Student: The target is the bacterial N-acetyltransferase GCN5: MSYQIRPFRPADTQGVVDLIIPIQQGEFGVPVTLQDQPDLLDIENFYQRQGGFWVAEAEGRIIGSIALIRFGTAQAALRKMFVAAPWRGRAHGVGQALLETLLAQARAQGIVEITLGTVEILRAACRFYEKNGFVAVAKADLPPAYPRMAVDTLFYQLRLS

The starting nanobody is: QVQLQESGGGLVQPGGSLRLSCAASGFTSNDVWMSWVRQAPGEGREWVSVITKDGEFTYYVDSVKGRFTIARDNVKNTLYLLMDSLKSDDTAVYYCAKVEARGQFQWTHYWGQGTQVTVSS

Modelled complex:
Amino acid sequence: MSYQIRPFRPADTQGVVDLIIPIQQGEFGVPVTLQDQPDLLDIENFYQRQGGFWVAEAEGRIIGSIALIRFGTAQAALRKMFVAAPWRGRAHGVGQALLETLLAQARAQGIVEITLGTVEILRAACRFYEKNGFVAVAKADLPPAYPRMAVDTLFYQLRLS
Amino acid sequence: QVQLQESGGGLVQPGGSLRLSCAASGFTSNDVWMSWVRQAPGEGREWVSVITKDGEFTYYVDSVKGRFTIARDNVKNTLYLLMDSLKSDDTAVYYCAKVEARGQFQWTHYWGQGTQVTVSS
Repeated sequence: MSYQIRPFRPADTQGVVDLIIPIQQGEFGVPVTLQDQPDLLDIENFYQRQGGFWVAEAEGRIIGSIALIRFGTAQAALRKMFVAAPWRGRAHGVGQALLETLLAQARAQGIVEITLGTVEILRAACRFYEKNGFVAVAKADLPPAYPRMAVDTLFYQLRLS
Repeated sequence: QVQLQESGGGLVQPGGSLRLSCAASGFTSNDVWMSWVRQAPGEGREWVSVITKDGEFTYYVDSVKGRFTIARDNVKNTLYLLMDSLKSDDTAVYYCAKVEARGQFQWTHYWGQGTQVTVSS
């Protein structure tokens, strides 16, 4: 099966919402709604102006996402990392391809440090980040300007060379 | 300054239809989305429907899917909500809302005065 990684376009908004919301509510059991995430309705301004938002597309459907948002001169946050359930795993490599795309663009933008937050129940995501060189960091050690989400309980950081 | 004025509310029997309109003035190019938000007595505000400036995305709360249609006319600067198959649970004040970007992390919300929709037999 083939897919392509590319920058978000405004026409993708419906597909991105249809990917993310069911995963958050159904799989993670997180009681967040679209109303709680106005950034999903303003991806161009919120993410793409000083970072990026990329999608994985297969057969006209959005099957993955990842976002980079700058919060300091050389610091950025990784957000909105989602892959549709049928497309997960090493056989497809969608999560890895999305991450590699984000990292290449982060380096091109002069980012040297990427920080992310997640929840403990998402153990597969934690293992994925650790395999890719992210290191767990304590909440007290987060960059002061990091835009922390209240629901996040675990934090990871990657330094780029 | 963005100003919003709703109209088209009223009393209607169950199963009936209404068309709400919202005239926007003071419009700027920083427009991101418009929405209809309703508030029943003693309850919080509920996002009923949202439409982005280019119409590429629409949202409906589950309780109105298939019955309500949001539309906007950017030439007339008017937002619409076409309400069919109305139920008593749709009784509320309906507000037009508009969101404009003020920066990467800043959205300004503008609200109308509201129009009452009452569905009763």

Where do they meet?

Tutor: Mostly on target helices, around Leu34, Pro38, Leu41, Asp42 and Phe46. The binder contributes all three CDR loops and framework Trp47. Numbering is sequential along each chain, not by an antibody scheme. Every structure and outcome here is computed rather than measured.

Student: Do Thr52Glu and Phe57Tyr, in CDR2, undermine what the starting design does well?

Tutor: Yes, they are predicted to undermine it. Binder Thr52 only grazes target Leu41, while Phe57 lies against target Thr13, Gln14, Val17, Leu34 and Leu41. Added polarity may suit this partly hydrophobic patch poorly, but the mutant has no reliable pose to check.

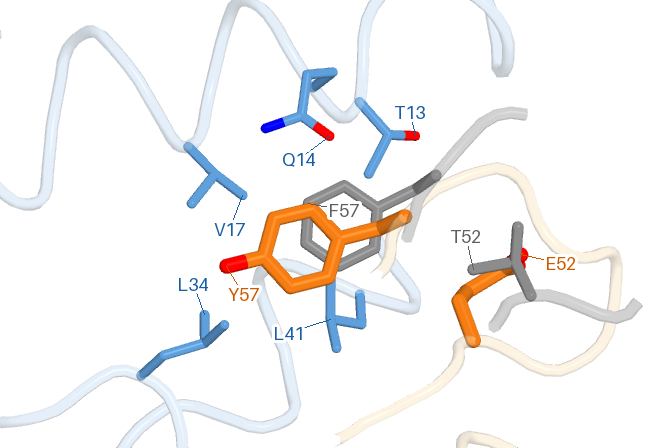
Phe57Tyr and Thr52Glu near target Val17, Leu34 and Leu41, with old side chains gray, new ones orange and target residues blue. The close-ups each come from a single predicted structure, whose polar contacts are dashed; the text follows the consensus of the predictions, so the two can differ.

Student: How does Glu56Thr with Gln104Leu fare against the running best?

Tutor: It is predicted to fare worse. In CDR2, Glu56 touches target Ala11; in CDR3, Gln104 hydrogen-bonds to the backbone of target Phe46. A leucine side chain cannot make that bond, though the mutant's placement is uncertain and either mutation could be responsible.

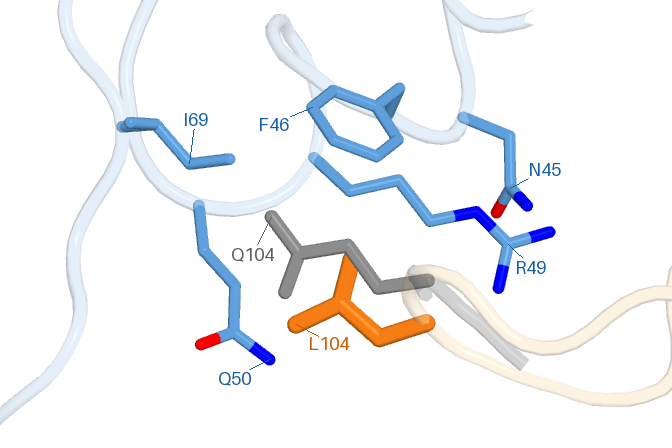
Gln104Leu, overlaid on the earlier pose, near target Phe46 and Gln50.

Student: Does Tyr59Phe make this a weaker binder?

Tutor: Yes, weaker in the prediction. Tyr59, in CDR2, rests against target Leu34. Only the hydroxyl is removed, which suggests it matters, but the contacts do not explain why, and the new pose is unreliable.

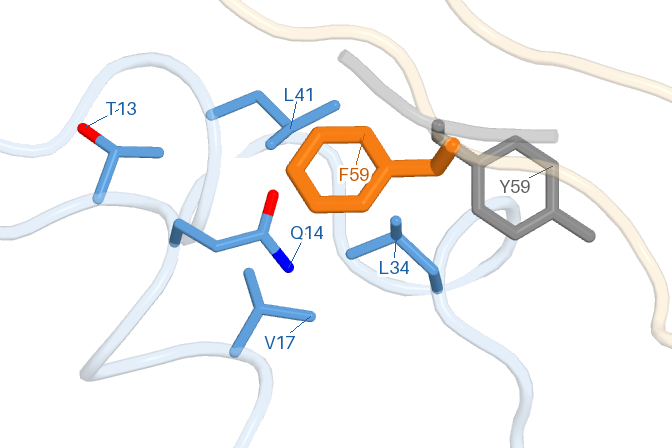
Tyr59Phe near target Val17, Leu34 and Leu41.

Student: Do Thr52Arg and Ala101Arg strengthen or weaken the complex?

Tutor: They strengthen the modelled complex, and this mutant becomes the running best. Both original residues hardly reach the target. Now Arg52 hydrogen-bonds to target Thr13, while Arg101, in CDR3, forms a salt bridge with target Asp42 and lies against Asn45 and Phe46. Length and positive charge plausibly help, though neither mutation is isolated and the pose shifts, rearranging other contacts.

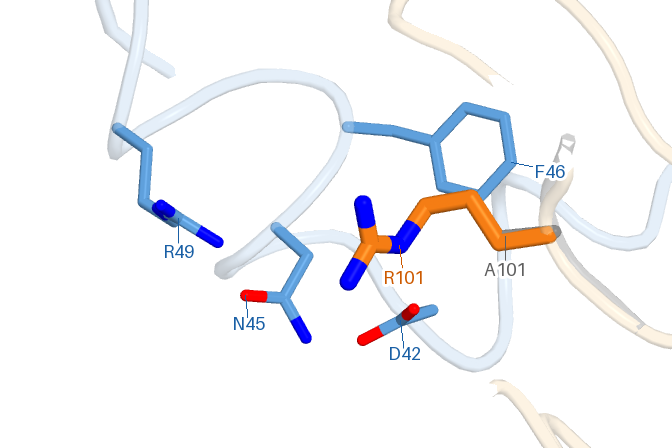
Ala101Arg near target Asp42, Asn45 and Phe46, with the old binder overlaid on the new pose.

Student: Do Ser35Val and Arg101Lys undermine the running best?

Tutor: Yes, the prediction is that they do. Binder position 35, in CDR1, makes no lasting contact either way. Lys101 touches target Phe46 and hydrogen-bonds to the backbone of Asn45, but lacks the Asp42 salt bridge. Charge alone may be insufficient without arginine's reach and branched tip.

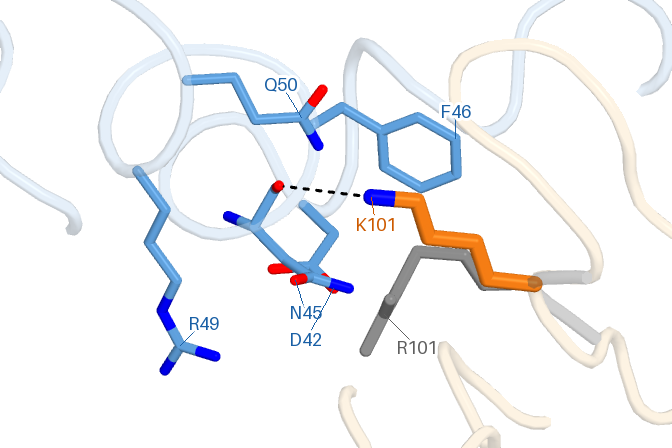
Arg101Lys near target Asp42, Asn45 and Phe46.

Student: How does Val32Trp fare?

Tutor: Worse, as computed. In CDR1, Val32 only brushes the target, whereas tryptophan presses against target Asp42, Asn45 and Phe46. However, binder Arg52 loses its bond to target Thr13, and Arg101 its contact with target Asn45. The bulky ring seems to gain contacts at the expense of more useful ones.

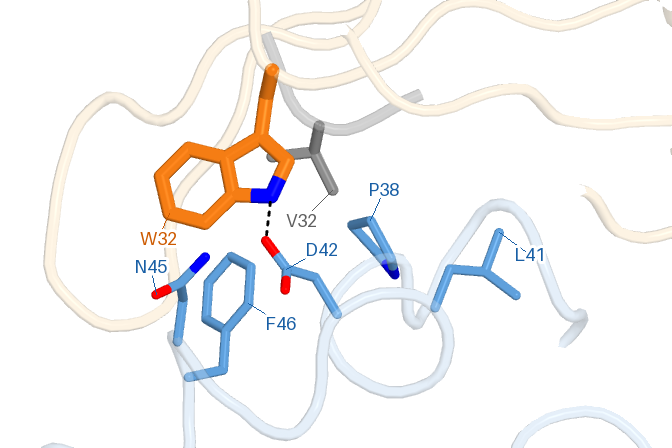
Val32Trp near target Asp42, Asn45 and Phe46.

Student: Do Arg52Tyr and Arg101Ser make it a weaker binder?

Tutor: Yes, predicted binding is far weaker. Both arginines go, along with their charges, and serine cannot form a salt bridge with target Asp42. No dependable pose emerges, so I cannot say whether tyrosine reaches target Thr13.

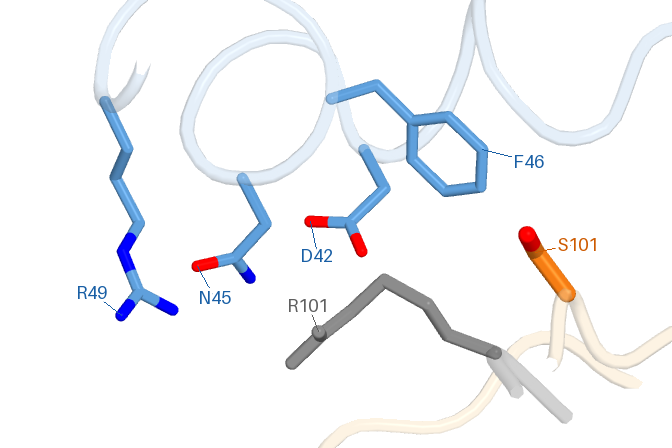
Arg101Ser, overlaid on the earlier pose, near target Asp42, Asn45 and Phe46.

Student: Do Phe57Gln and Phe105Ile strengthen or weaken the complex?

Tutor: They are expected to weaken it. Binder Phe57 meets target Thr13, Gln14 and Leu41, and Phe105, in CDR3, meets target Ile69 and Pro147. Polar glutamine and smaller, branched isoleucine may cover these surfaces less well than flat rings, though the mutant's contacts are uncertain.

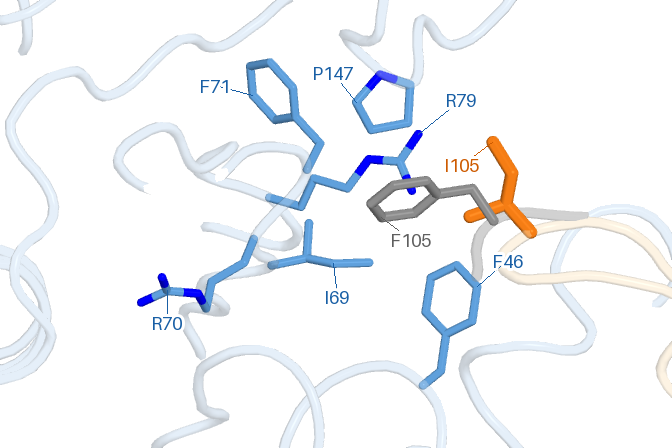
Phe105Ile near target Ile69, Phe71 and Pro147.

Student: Do Arg101Leu and Phe105Glu undermine what the running best does well?

Tutor: Yes, severely, according to the prediction. Leucine cannot pair with the charge of target Asp42, and glutamate puts a charge where a ring meets hydrophobic target Ile69 and Pro147. Either could be costly, but there is no trustworthy pose to consult.

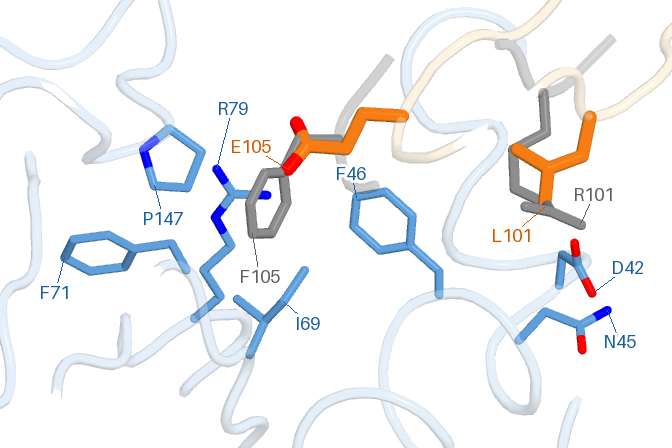
Phe105Glu and Arg101Leu near target Asp42, Ile69 and Pro147.

Student: How does Gln106Gly compare with the running best?

Tutor: It is predicted to fare better, and is carried forward. Neither residue at this CDR3 position holds a contact with the target, and binder Arg101 even loses its packing against target Phe46. The contacts do not explain the gain; glycine might let the loop bend more comfortably.

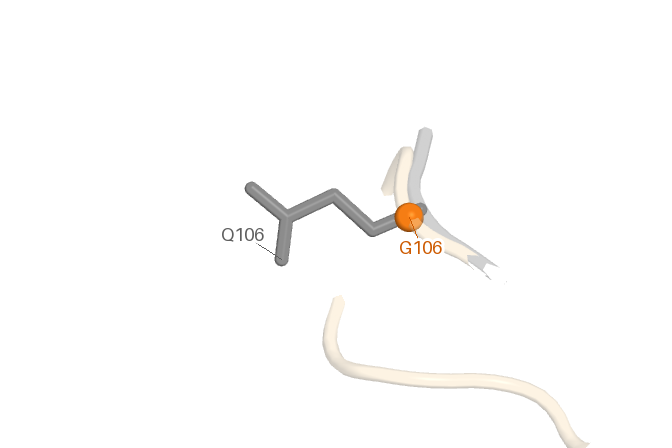
Gln106Gly, with no target residue close enough to be drawn.

Student: Do Trp107Phe and His109Glu, both in CDR3, make it a weaker binder?

Tutor: No, a stronger one by prediction, and both stay. Like the tryptophan, Phe107 sits against target Pro38, Asp39 and Phe46, while binder position 109 still only skims target Gln35. A smaller ring seems sufficient, but these contacts do not reveal which mutation helps.

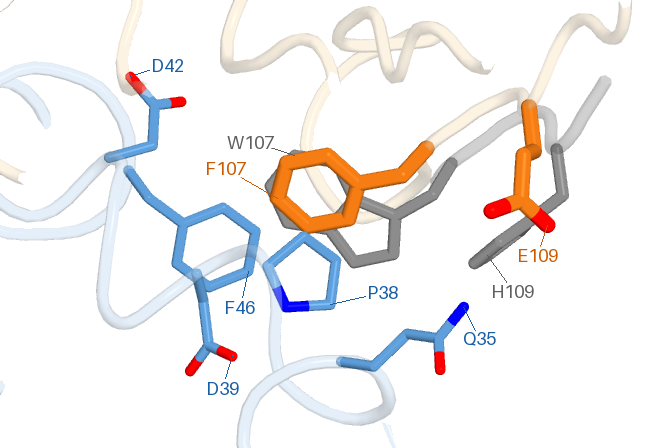
Trp107Phe and His109Glu near target Gln35, Pro38, Asp39 and Phe46.

Student: Do Val32His and Phe107Trp strengthen or weaken the complex?

Tutor: They greatly weaken the modelled complex. Binder Val32 by now rests on target Leu41 and Asp42, and histidine loses both. Trp107 keeps target Pro38 and Phe46 but not Asp39, and binder Arg101 loses its salt bridge. Since earlier designs accommodate Trp107, histidine is a plausible culprit, though it is not isolated.

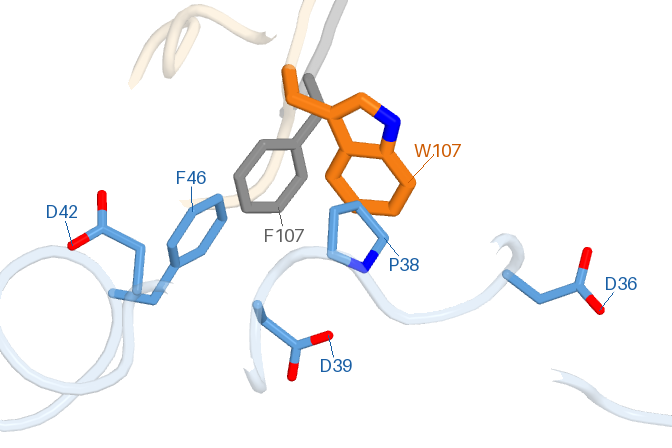
Phe107Trp near target Pro38, Asp39 and Phe46.

Student: Does Gln104Leu alone undermine the running best?

Tutor: Yes, it is predicted to undermine it badly. Here binder Gln104 hydrogen-bonds to target Gln50 and the backbone of Arg70. Leucine merely grazes target Phe46 and Gln50, suggesting that this position needs a hydrogen-bonding side chain.

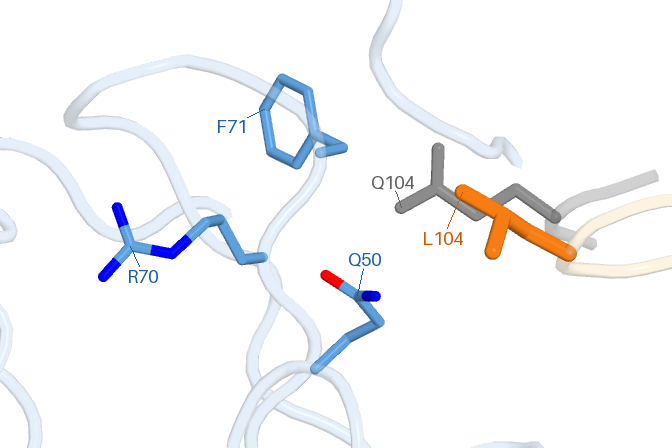
Gln104Leu near target Gln50, Arg70 and Phe71.

Student: How does the mutant with Trp33Gly and Gln104Arg fare?

Tutor: Better, as computed, so it becomes the running best. Arg104 keeps the bond to the backbone of target Arg70 but gives up Gln50. In CDR1, Gly33 loses tryptophan's contacts with target Gln35, Pro38 and Leu41, while binder Tyr59 gains target Val17. The retained bond may be why arginine is tolerated where leucine is not, but the contacts do not readily explain the improvement.

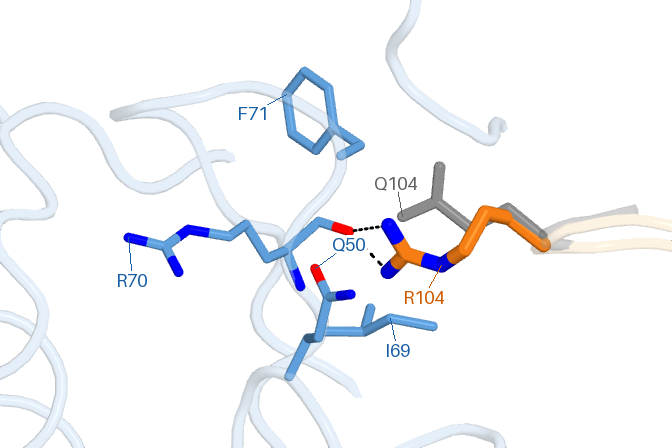
Gln104Arg near target Gln50, Ile69 and Arg70.

Student: Do Val32Leu and Phe57Tyr make it a weaker binder?

Tutor: Yes, far weaker in the prediction. Leu32 loses valine's contacts with target Leu41 and Asp42. The binder takes a different pose, with Tyr57 leaving the patch around target Leu34 to bond with the backbones of target Arg107, Ala108 and Gly110. The original interface may have little room for an extra carbon or hydroxyl.

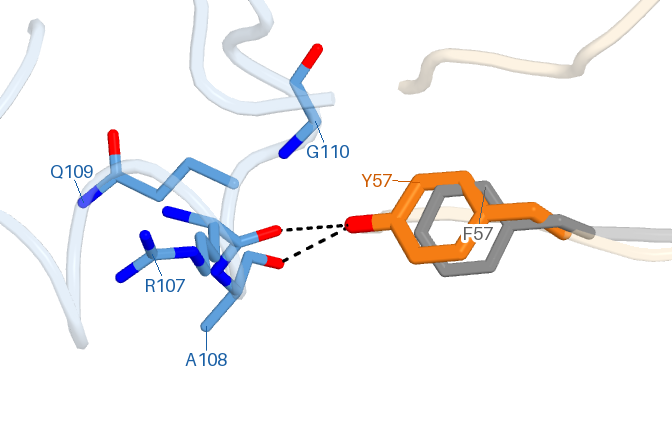
Phe57Tyr near target Arg107, Ala108 and Gly110, with the old binder overlaid on the new pose.

Student: Which design ranks best overall?

Tutor: The one carrying Trp33Gly, Thr52Arg, Ala101Arg, Gln104Arg, Gln106Gly, Trp107Phe and His109Glu. Its interface is confidently modelled, and it is predicted to bind far better than the start: QVQLQESGGGLVQPGGSLRLSCAASGFTSNDVGMSWVRQAPGEGREWVSVIRKDGEFTYYVDSVKGRFTIARDNVKNTLYLLMDSLKSDDTAVYYCAKVERRGRFGFTEYWGQGTQVTVSS

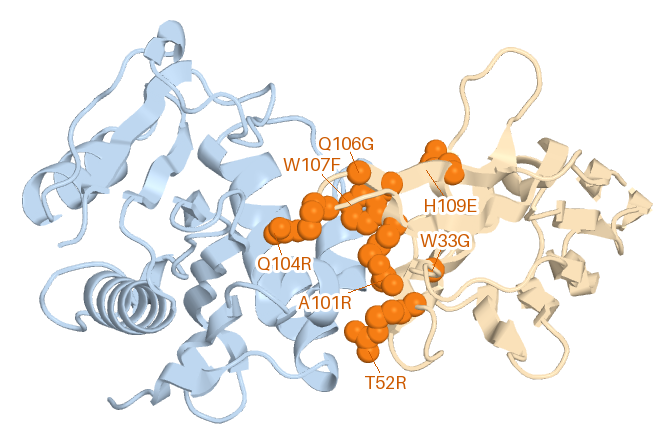
The final complex, with the target pale blue, the binder pale orange and side chains that differ from the start as orange spheres.

Student: What does this target want from a binder?

Tutor: The predictions favor long hydrogen-bond donors around a hydrophobic contact surface. Binder Arg52 reaches target Thr13 and the Pro10 backbone, Arg101 pairs with target Asp42, and Arg104 bonds to the backbone of target Arg70.

For packing, they favor aromatic rings: binder Phe57 on target Leu34 and Leu41, Phe105 on target Ile69, Phe71 and Pro147, and Phe107 on target Pro38 and Phe46. Binder Trp47 and Tyr59 also cover target Leu34. A compact valine suits binder position 32, and glycine suits 106.

They disfavor enlarging binder Val32, removing the Tyr59 hydroxyl or putting leucine at 104. Replacing Arg101, even with lysine, or altering Phe57 or Phe105 also looks unfavorable, although that evidence comes only from paired mutations.